A protein surface that mixes clustered positive charges with small nonpolar patches poses a double problem. A binder has to satisfy long, flexible lysines and arginines that are already comfortable in water, while fitting closely against the hydrocarbon beside them. Our target, a bacterial nucleotidyltransferase domain protein, presents such a surface, built largely from helices and a short loop.

The target sequence is: MPINEEILKIKDIILNSVDCERIYLFGSYAYGTPTADSDYDFYVVLKDDFPEKPIIAMEMINRSLMNFNTRMPIDVLANYKNRFEYRSSQPTIERKINKEGILLYG

The starting binder is this antibody Fv: VH: QVQLVQSGAEVKKPGASVKVSCKASGYNITKYYSVWVRQAPGQGLEWMGDLDFDDGEVFYSENFKGRVTMTRDTSTSTVYMELSSLRSEDTAVYYCARGLGSPRGFDHWGQGTLVTVSS VL: DIQMTQSPSSLSASVGDRVTITCQASQDIDNELSWYQQKPGKAPKLLIYYADSLEDGVPSRFSGSGSGQDYTLTISSLQPEDFATYYCLQSRKIPSTFGQGTKLEIK

Computed backbone of the complex, before any changes:
Amino acid sequence: MPINEEILKIKDIILNSVDCERIYLFGSYAYGTPTADSDYDFYVVLKDDFPEKPIIAMEMINRSLMNFNTRMPIDVLANYKNRFEYRSSQPTIERKINKEGILLYG
Amino acid sequence: QVQLVQSGAEVKKPGASVKVSCKASGYNITKYYSVWVRQAPGQGLEWMGDLDFDDGEVFYSENFKGRVTMTRDTSTSTVYMELSSLRSEDTAVYYCARGLGSPRGFDHWGQGTLVTVSS
Amino acid sequence: DIQMTQSPSSLSASVGDRVTITCQASQDIDNELSWYQQKPGKAPKLLIYYADSLEDGVPSRFSGSGSGQDYTLTISSLQPEDFATYYCLQSRKIPSTFGQGTKLEIK
Repeated sequence: MPINEEILKIKDIILNSVDCERIYLFGSYAYGTPTADSDYDFYVVLKDDFPEKPIIAMEMINRSLMNFNTRMPIDVLANYKNRFEYRSSQPTIERKINKEGILLYG
Repeated sequence: QVQLVQSGAEVKKPGASVKVSCKASGYNITKYYSVWVRQAPGQGLEWMGDLDFDDGEVFYSENFKGRVTMTRDTSTSTVYMELSSLRSEDTAVYYCARGLGSPRGFDHWGQGTLVTVSS
Repeated sequence: DIQMTQSPSSLSASVGDRVTITCQASQDIDNELSWYQQKPGKAPKLLIYYADSLEDGVPSRFSGSGSGQDYTLTISSLQPEDFATYYCLQSRKIPSTFGQGTKLEIK
């Protein structure tokens, strides 16, 4: 199980930064193949009525993470719930996250 | 460690079919797409399709639709690409790869399989 | 289909030079672009995904930039091992399409 205290702290920072439906962990840490060069990979499913564009939500989250002390780079993607659902029907990362991601919140 | 090992080179006549295999190891293949890309001698790369290994759904390039079939064997973690009605223009190296899905790229590739179509 | 046009088709440069390679998409691809390096007789290697994210294990002299229809791969200080052909790939719309490639030769 790749979930550690550091990942849970990042999840909490995200929750305090943006109003969201779900937070997933994905990529090598979720799937059990991390290397020394691996990132923490998070996907944030925003509420459809979230007042800002997803790029702004990602900037808000990254600003909140600026002072979080970790050795690992942190990658954050975000989209509205309806776009997440639509993209799950295409060969996108959302399709795999919806099936295989580790749900941290929601 | 992630490995994608492809079947060996093939020589075929026009009109035949070829089936290339790609055996995956070192990762949970159901979390990824399996991808096929080809490269004719001296030419660039051409995407053929993505297969979602979890459920077997395939997203084909329309440029090959009708001649290419991608399948998987879940018990052996192997994907297959079959190209039918071969022409000399199908002479190429065929690569399998894996990816997490757009906007992520194809992060591991097989060694390639040369398919030669000649009279 | 989305057409990807790379420029230049080939170039020669010296070790230590800054090199830029561009890709232009025929329509907005919303940063769903990746860059690959291919050496003769070898499979391609992913360098950059999502326009500007560096793949794990790729040297930091490689960087990507751009948005919309126009994207750039930069090598900040060229090394002898960077001799290769470089390809961009758009994955916004099926069929995914590669650029025609840029051959980089080291003087």

HC and LC denote the heavy and light chains, each numbered sequentially rather than by an antibody scheme. All structures here are modelled, and the binding effects are predicted from those models, not measured.

At the start, HC Y33 lies across target P91, T92, R95 and K96, while acidic residues in CDR-H2 pair with target R95, K96 and K99. The CDR-H3 backbone hydrogen-bonds to target P91 and I93, and the LC reaches target L77 and R87. Each mutant is built on the running best and compared with it.

As a result of HC K31D with LC Y50F/R92E, predicted affinity increases. In CDR-L3, LC R92 sat near the like charge of target R87, whereas the glutamate forms a salt bridge with target R83. LC F50 in CDR-L2 packs against target L77 as the tyrosine did, and HC S102 gains a hydrogen bond to target R87. In CDR-H1, however, HC D31 trades a salt bridge with target E100 for likely repulsion. The LC charge reversal plausibly outweighs that cost, though the changes are not tested separately. All three carry forward.

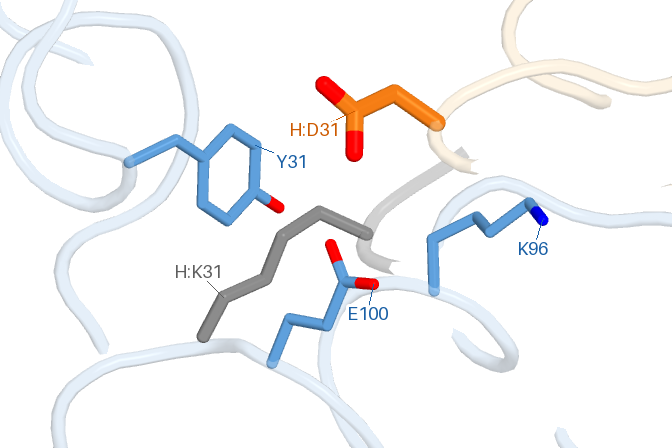
HC K31D near target Y31, K96 and E100, with the old side chain gray, the new one orange and target residues blue. Dashes in these pictures mark polar contacts in a single prediction; a bond that most other predictions lack is treated as absent in the text.

The HC P103R with LC E92H mutant is one to drop, as it is predicted to bind far worse. HC P103 in CDR-H3 rested on target I93, and LC E92 paired with target R83. The mutant has no reliable pose, so we can only infer that losing the acid, or replacing a rigid proline with a long cation, suits this site poorly.

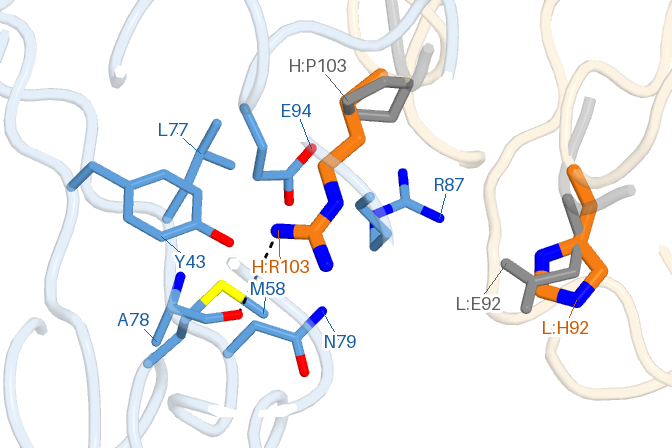
HC P103R and LC E92H, with target Y43, M58, L77, A78, N79, R87 and E94.

Computed for HC D31Y/Y33T: much weaker binding. Again the model cannot place the binder with confidence. Removing HC D31 should relieve repulsion from target E100, so suspicion falls on position 33 in CDR-H1. Threonine is probably too short to cover the tyrosine's patch or reach the backbone of target T92, to which the tyrosine hydrogen-bonded.

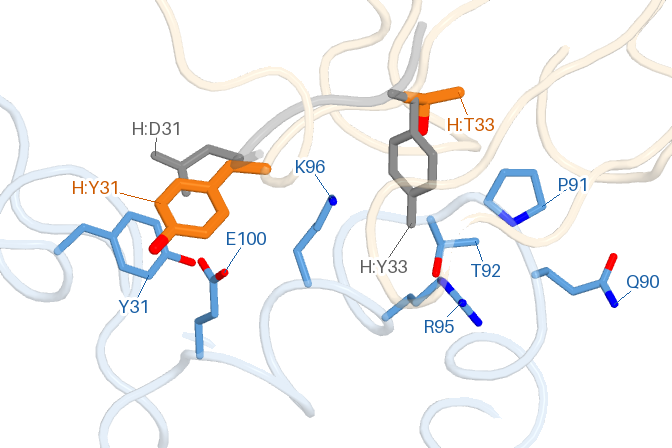
HC D31Y/Y33T laid onto the earlier pose, with target Y31, Q90, P91, T92, R95, K96 and E100.

The HC T30V/G101L mutant loses predicted affinity. Position 30 in CDR-H1 bonds to target K96 through its backbone, which valine preserves. In CDR-H3, leucine packs against target P91 where glycine only grazed the surface, but neighbouring HC S102 loses backbone hydrogen bonds to target R87 and P91. The added bulk may push the loop out of register.

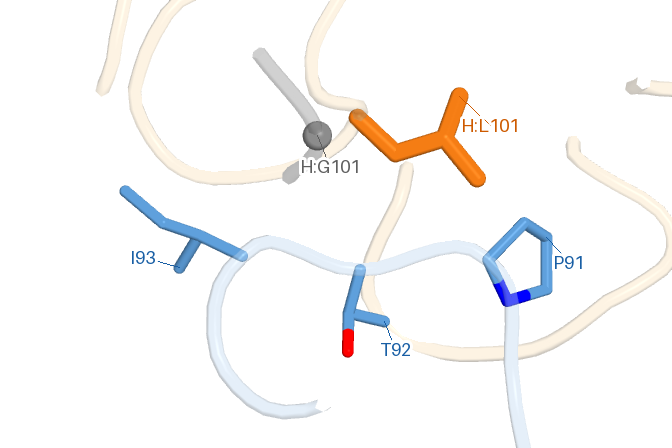
HC G101L beside target P91, T92 and I93.

I'd call HC L100M/P103V a heavy loser for predicted binding. Within CDR-H3, methionine makes only glancing contact, like the leucine before it, and valine adds packing on target L77 while retaining I93. Yet HC S102 loses its backbone hydrogen bonds to target R87, P91 and I93. Proline restricts backbone rotation, so it may be holding its neighbour in position.

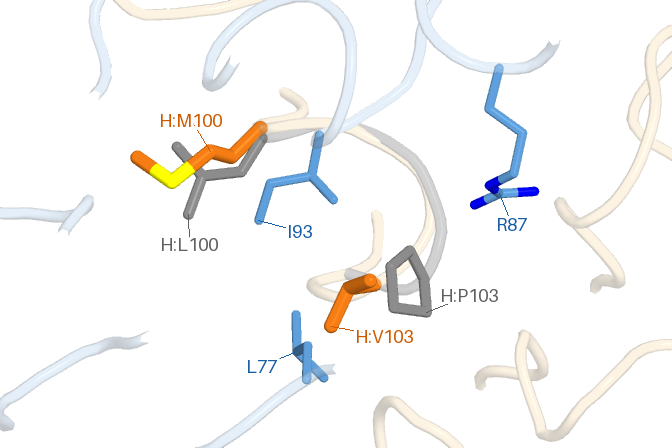
HC L100M/P103V with target L77, R87 and I93.

With HC D54E and LC S53A, predicted affinity holds. The longer acid in CDR-H2 keeps the salt bridge to target K99 and no longer sits close to target E100, with no evident net benefit. LC position 53 in CDR-L2 has no stable contact in either form. The running best stays as it is.

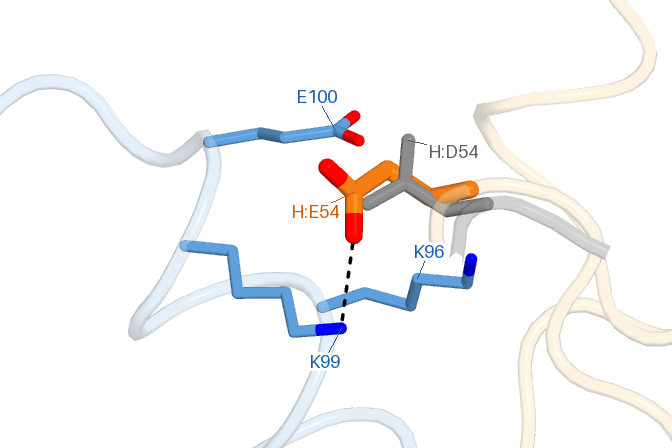
HC D54E near target K96, K99 and E100.

The HC T30H with LC N31M mutant brings no real gain or loss in the prediction. Histidine keeps the backbone bond to target K96, while methionine in CDR-L1 only brushes target I55, against which asparagine packed. Both side chains appear peripheral, and neither change is kept.

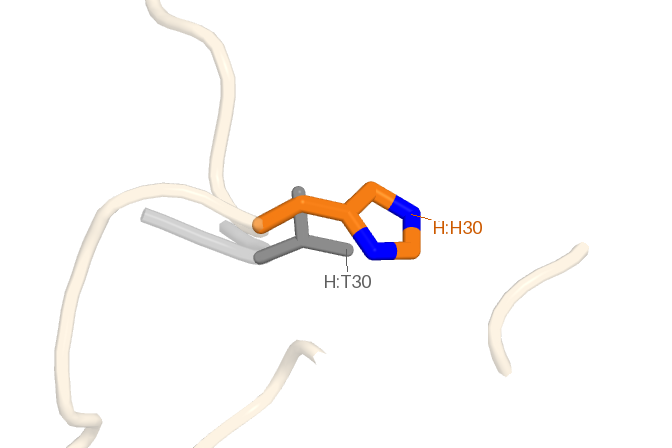
HC T30H, with no target residue close enough to be drawn.

Computed for HC E57H/R104M: tighter binding. In CDR-H2, position 57 gives up its salt bridge to target R95 and retains only slight contact. In CDR-H3, HC R104 began with salt bridges to target D41 and D75, but in the running best it merely skims target I93; methionine skims target L77 instead. These contacts do not explain the gain, although removing an unpaired charge near nonpolar residues could help. This mutant becomes the running best.

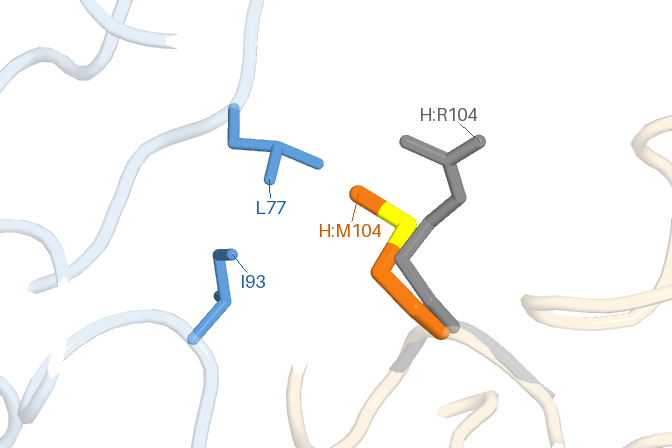
HC R104M near target L77 and I93.

The HC D55H/F59R/S102T mutant loses a great deal of predicted affinity. No dependable pose emerges. In CDR-H2, HC D55 paired with target R95 and K99, and HC F59 covered target S89, Q90, P91 and R95. Removing an acid and adding an arginine here probably creates repulsion, while threonine's extra methyl may crowd the bonds made by HC S102. Any of the three could be responsible.

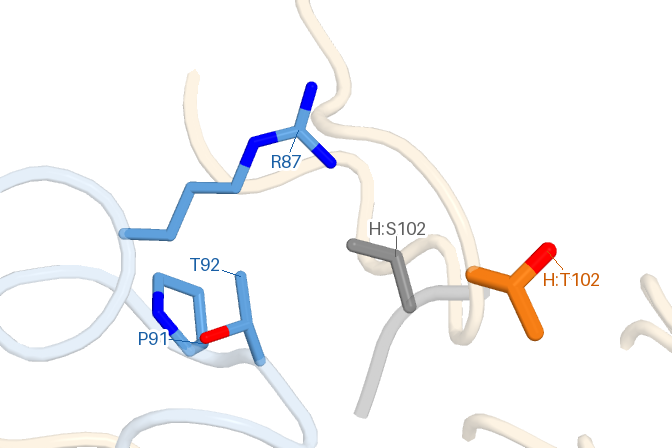
HC S102T beside target R87, P91 and T92.

I'd expect HC Y32L/H57F to be a loser for binding, by a wide margin. Both original residues touched the target lightly, at K96 and R95 respectively. Now the binder shifts: HC F57 packs against target Y86, R87 and T92, and HC L32 in CDR-H1 grazes target K53. HC T30 and Y33 both lose their hold on target K96, suggesting that the new aromatic contact comes at the expense of the established fit.

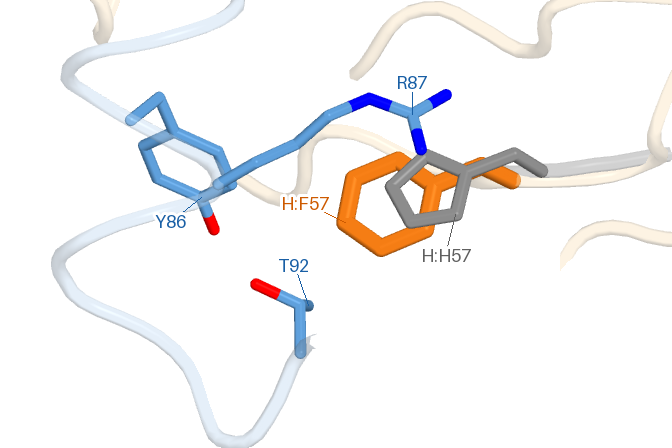
HC H57F with target Y86, R87 and T92, the old binder laid onto the new pose.

As a result of HC D50V with LC E32W, predicted affinity falls sharply. Valine in CDR-H2 still packs on target P91. Tryptophan in CDR-L1 replaces a salt bridge to target R87 with packing, and LC D30 picks up target R83. But the backbone bonds from HC T30 to target K96 and from HC S102 to target P91 disappear. Either the large indole or the lost negative charge may unsettle the interface.

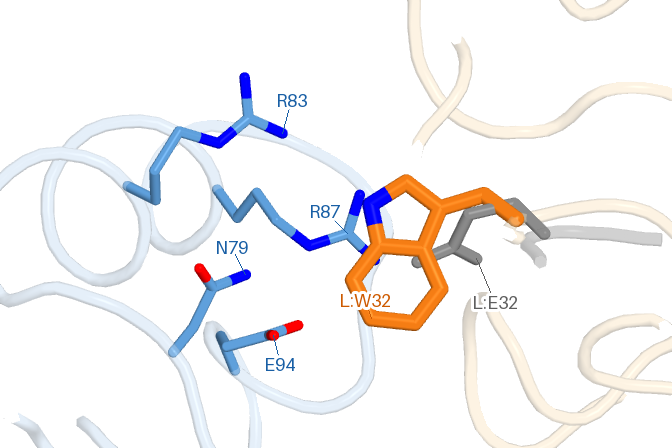
LC E32W among target N79, R83, R87 and E94.

The HC T30K/S102M mutant is predicted to bind worse, so it is dropped. Both positions keep their backbone bonds, and methionine adds packing on target P91 and T92. What disappears is the serine side chain's hydrogen bond to target R87. That hydroxyl may be worth more than the packing, though a lysine near target K96 could also carry a cost.

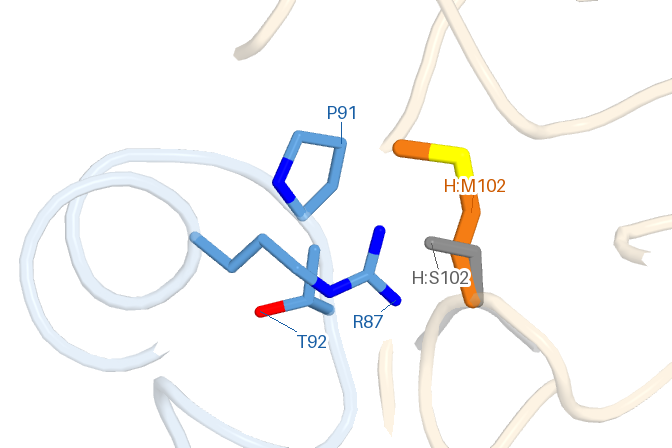
HC S102M beside target R87, P91 and T92.

Computed for HC L100Q with LC E32Y: stronger binding. Glutamine, like leucine, lies loosely against target T92, I93 and K96. Tyrosine gives up the salt bridge to target R87 but packs against that arginine and hydrogen-bonds to target N79, while HC S102 gains packing on target T92. Tryptophan at this LC position made no such bond, so a smaller ring bearing a hydroxyl may fit better, although the accompanying changes differ. Both changes join the running best.

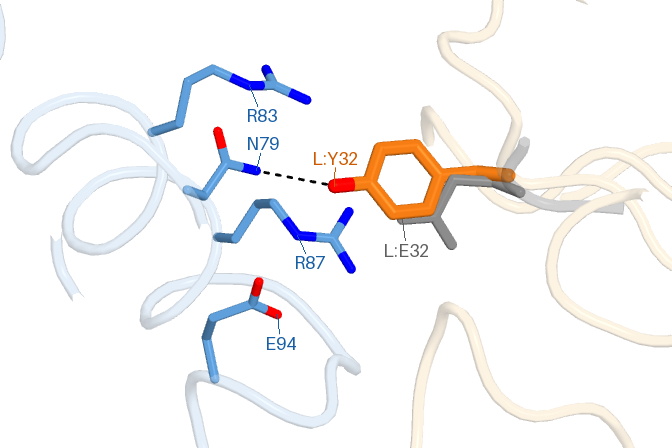
LC E32Y among target N79, R83, R87 and E94.

The HC G101S/P103F mutant suffers a large loss of predicted affinity. Serine barely reaches target I93, and phenylalanine packs on target L77 instead of the proline's partner, I93. LC E92 gains bonds to target R87, but HC S102 loses its backbone bonds to target R87 and P91 and its packing on T92. As before, altering the residues flanking this serine seems to distort the loop.

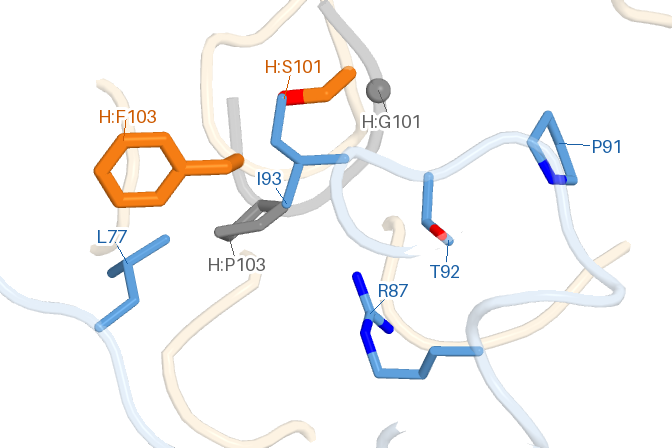
HC G101S/P103F with target L77, R87, P91, T92 and I93.

I'd call HC T30A/Y32Q neutral for predicted binding. Alanine preserves the backbone bond to target K96, and glutamine touches that lysine as lightly as tyrosine did. HC M104 gains packing on target I93 without an overall benefit. Neither CDR-H1 side chain appears essential, and the running best stands.

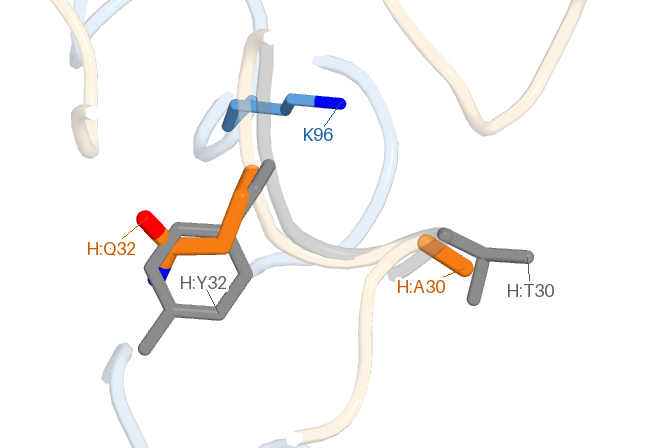
HC T30A/Y32Q near target K96.

As a result of HC Y33S with LC E92D, predicted affinity decreases. The shorter LC acid still pairs with target R83, but serine loses the tyrosine's packing and its bond to target T92. HC D31 and F53 make new contacts with target K96, while HC T30 and D52 lose their bonds to it. The missing ring is the likelier cause, and the mutant is set aside.

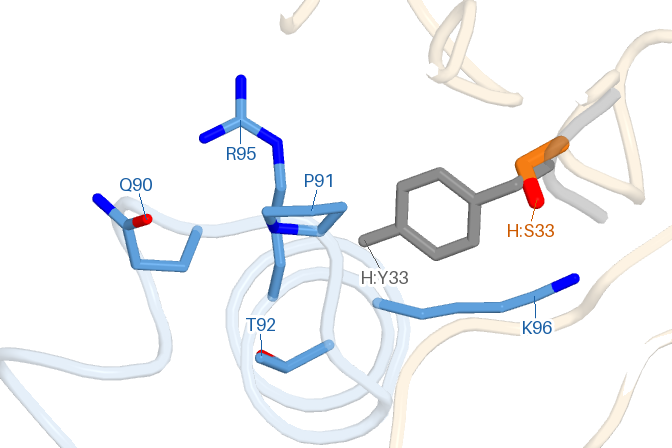
HC Y33S with target Q90, P91, T92, R95 and K96.

The best design overall combines HC K31D/E57H/L100Q/R104M with LC E32Y/Y50F/R92E. It has a confidently modelled interface and is predicted to bind far better than the start.

Its sequence is: VH: QVQLVQSGAEVKKPGASVKVSCKASGYNITDYYSVWVRQAPGQGLEWMGDLDFDDGHVFYSENFKGRVTMTRDTSTSTVYMELSSLRSEDTAVYYCARGQGSPMGFDHWGQGTLVTVSS VL: DIQMTQSPSSLSASVGDRVTITCQASQDIDNYLSWYQQKPGKAPKLLIYFADSLEDGVPSRFSGSGSGQDYTLTISSLQPEDFATYYCLQSEKIPSTFGQGTKLEIK

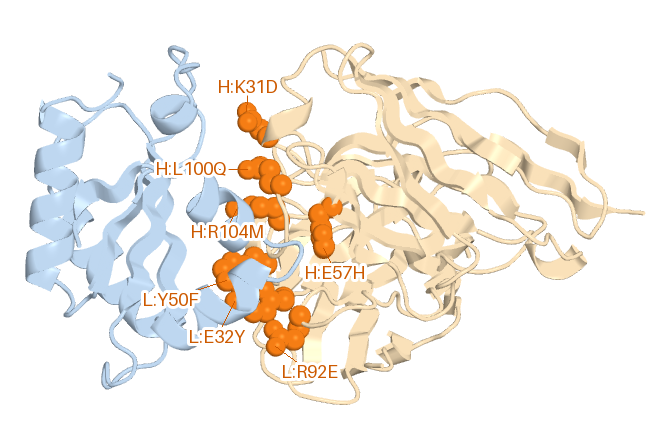
The final complex, with the target pale blue, the binder pale orange and side chains that differ from the start as orange spheres.

For this target, the predictions favor aromatic cover over the region around P91, supplied by HC Y33 and F59, and acids at HC 52, 54 and 55 facing target R95, K96 and K99. They favor a compact CDR-H3 in which HC G101 and P103 flank S102, preserving its hydrogen bonds to target R87, P91 and I93. On the LC, they favor an acid at 92 for target R83, tyrosine at 32 for target N79 and R87, and a ring at 50 for target L77. HC 30 appears tolerant because it binds through its backbone, and HC 57 and 104 need not be charged.

Since every mutant combines changes, these assignments remain inferences. The predictions argue against shrinking HC Y33, adding positive charge opposite the target's basic residues, and introducing bulk that gains packing at the cost of the CDR-H3 hydrogen bonds.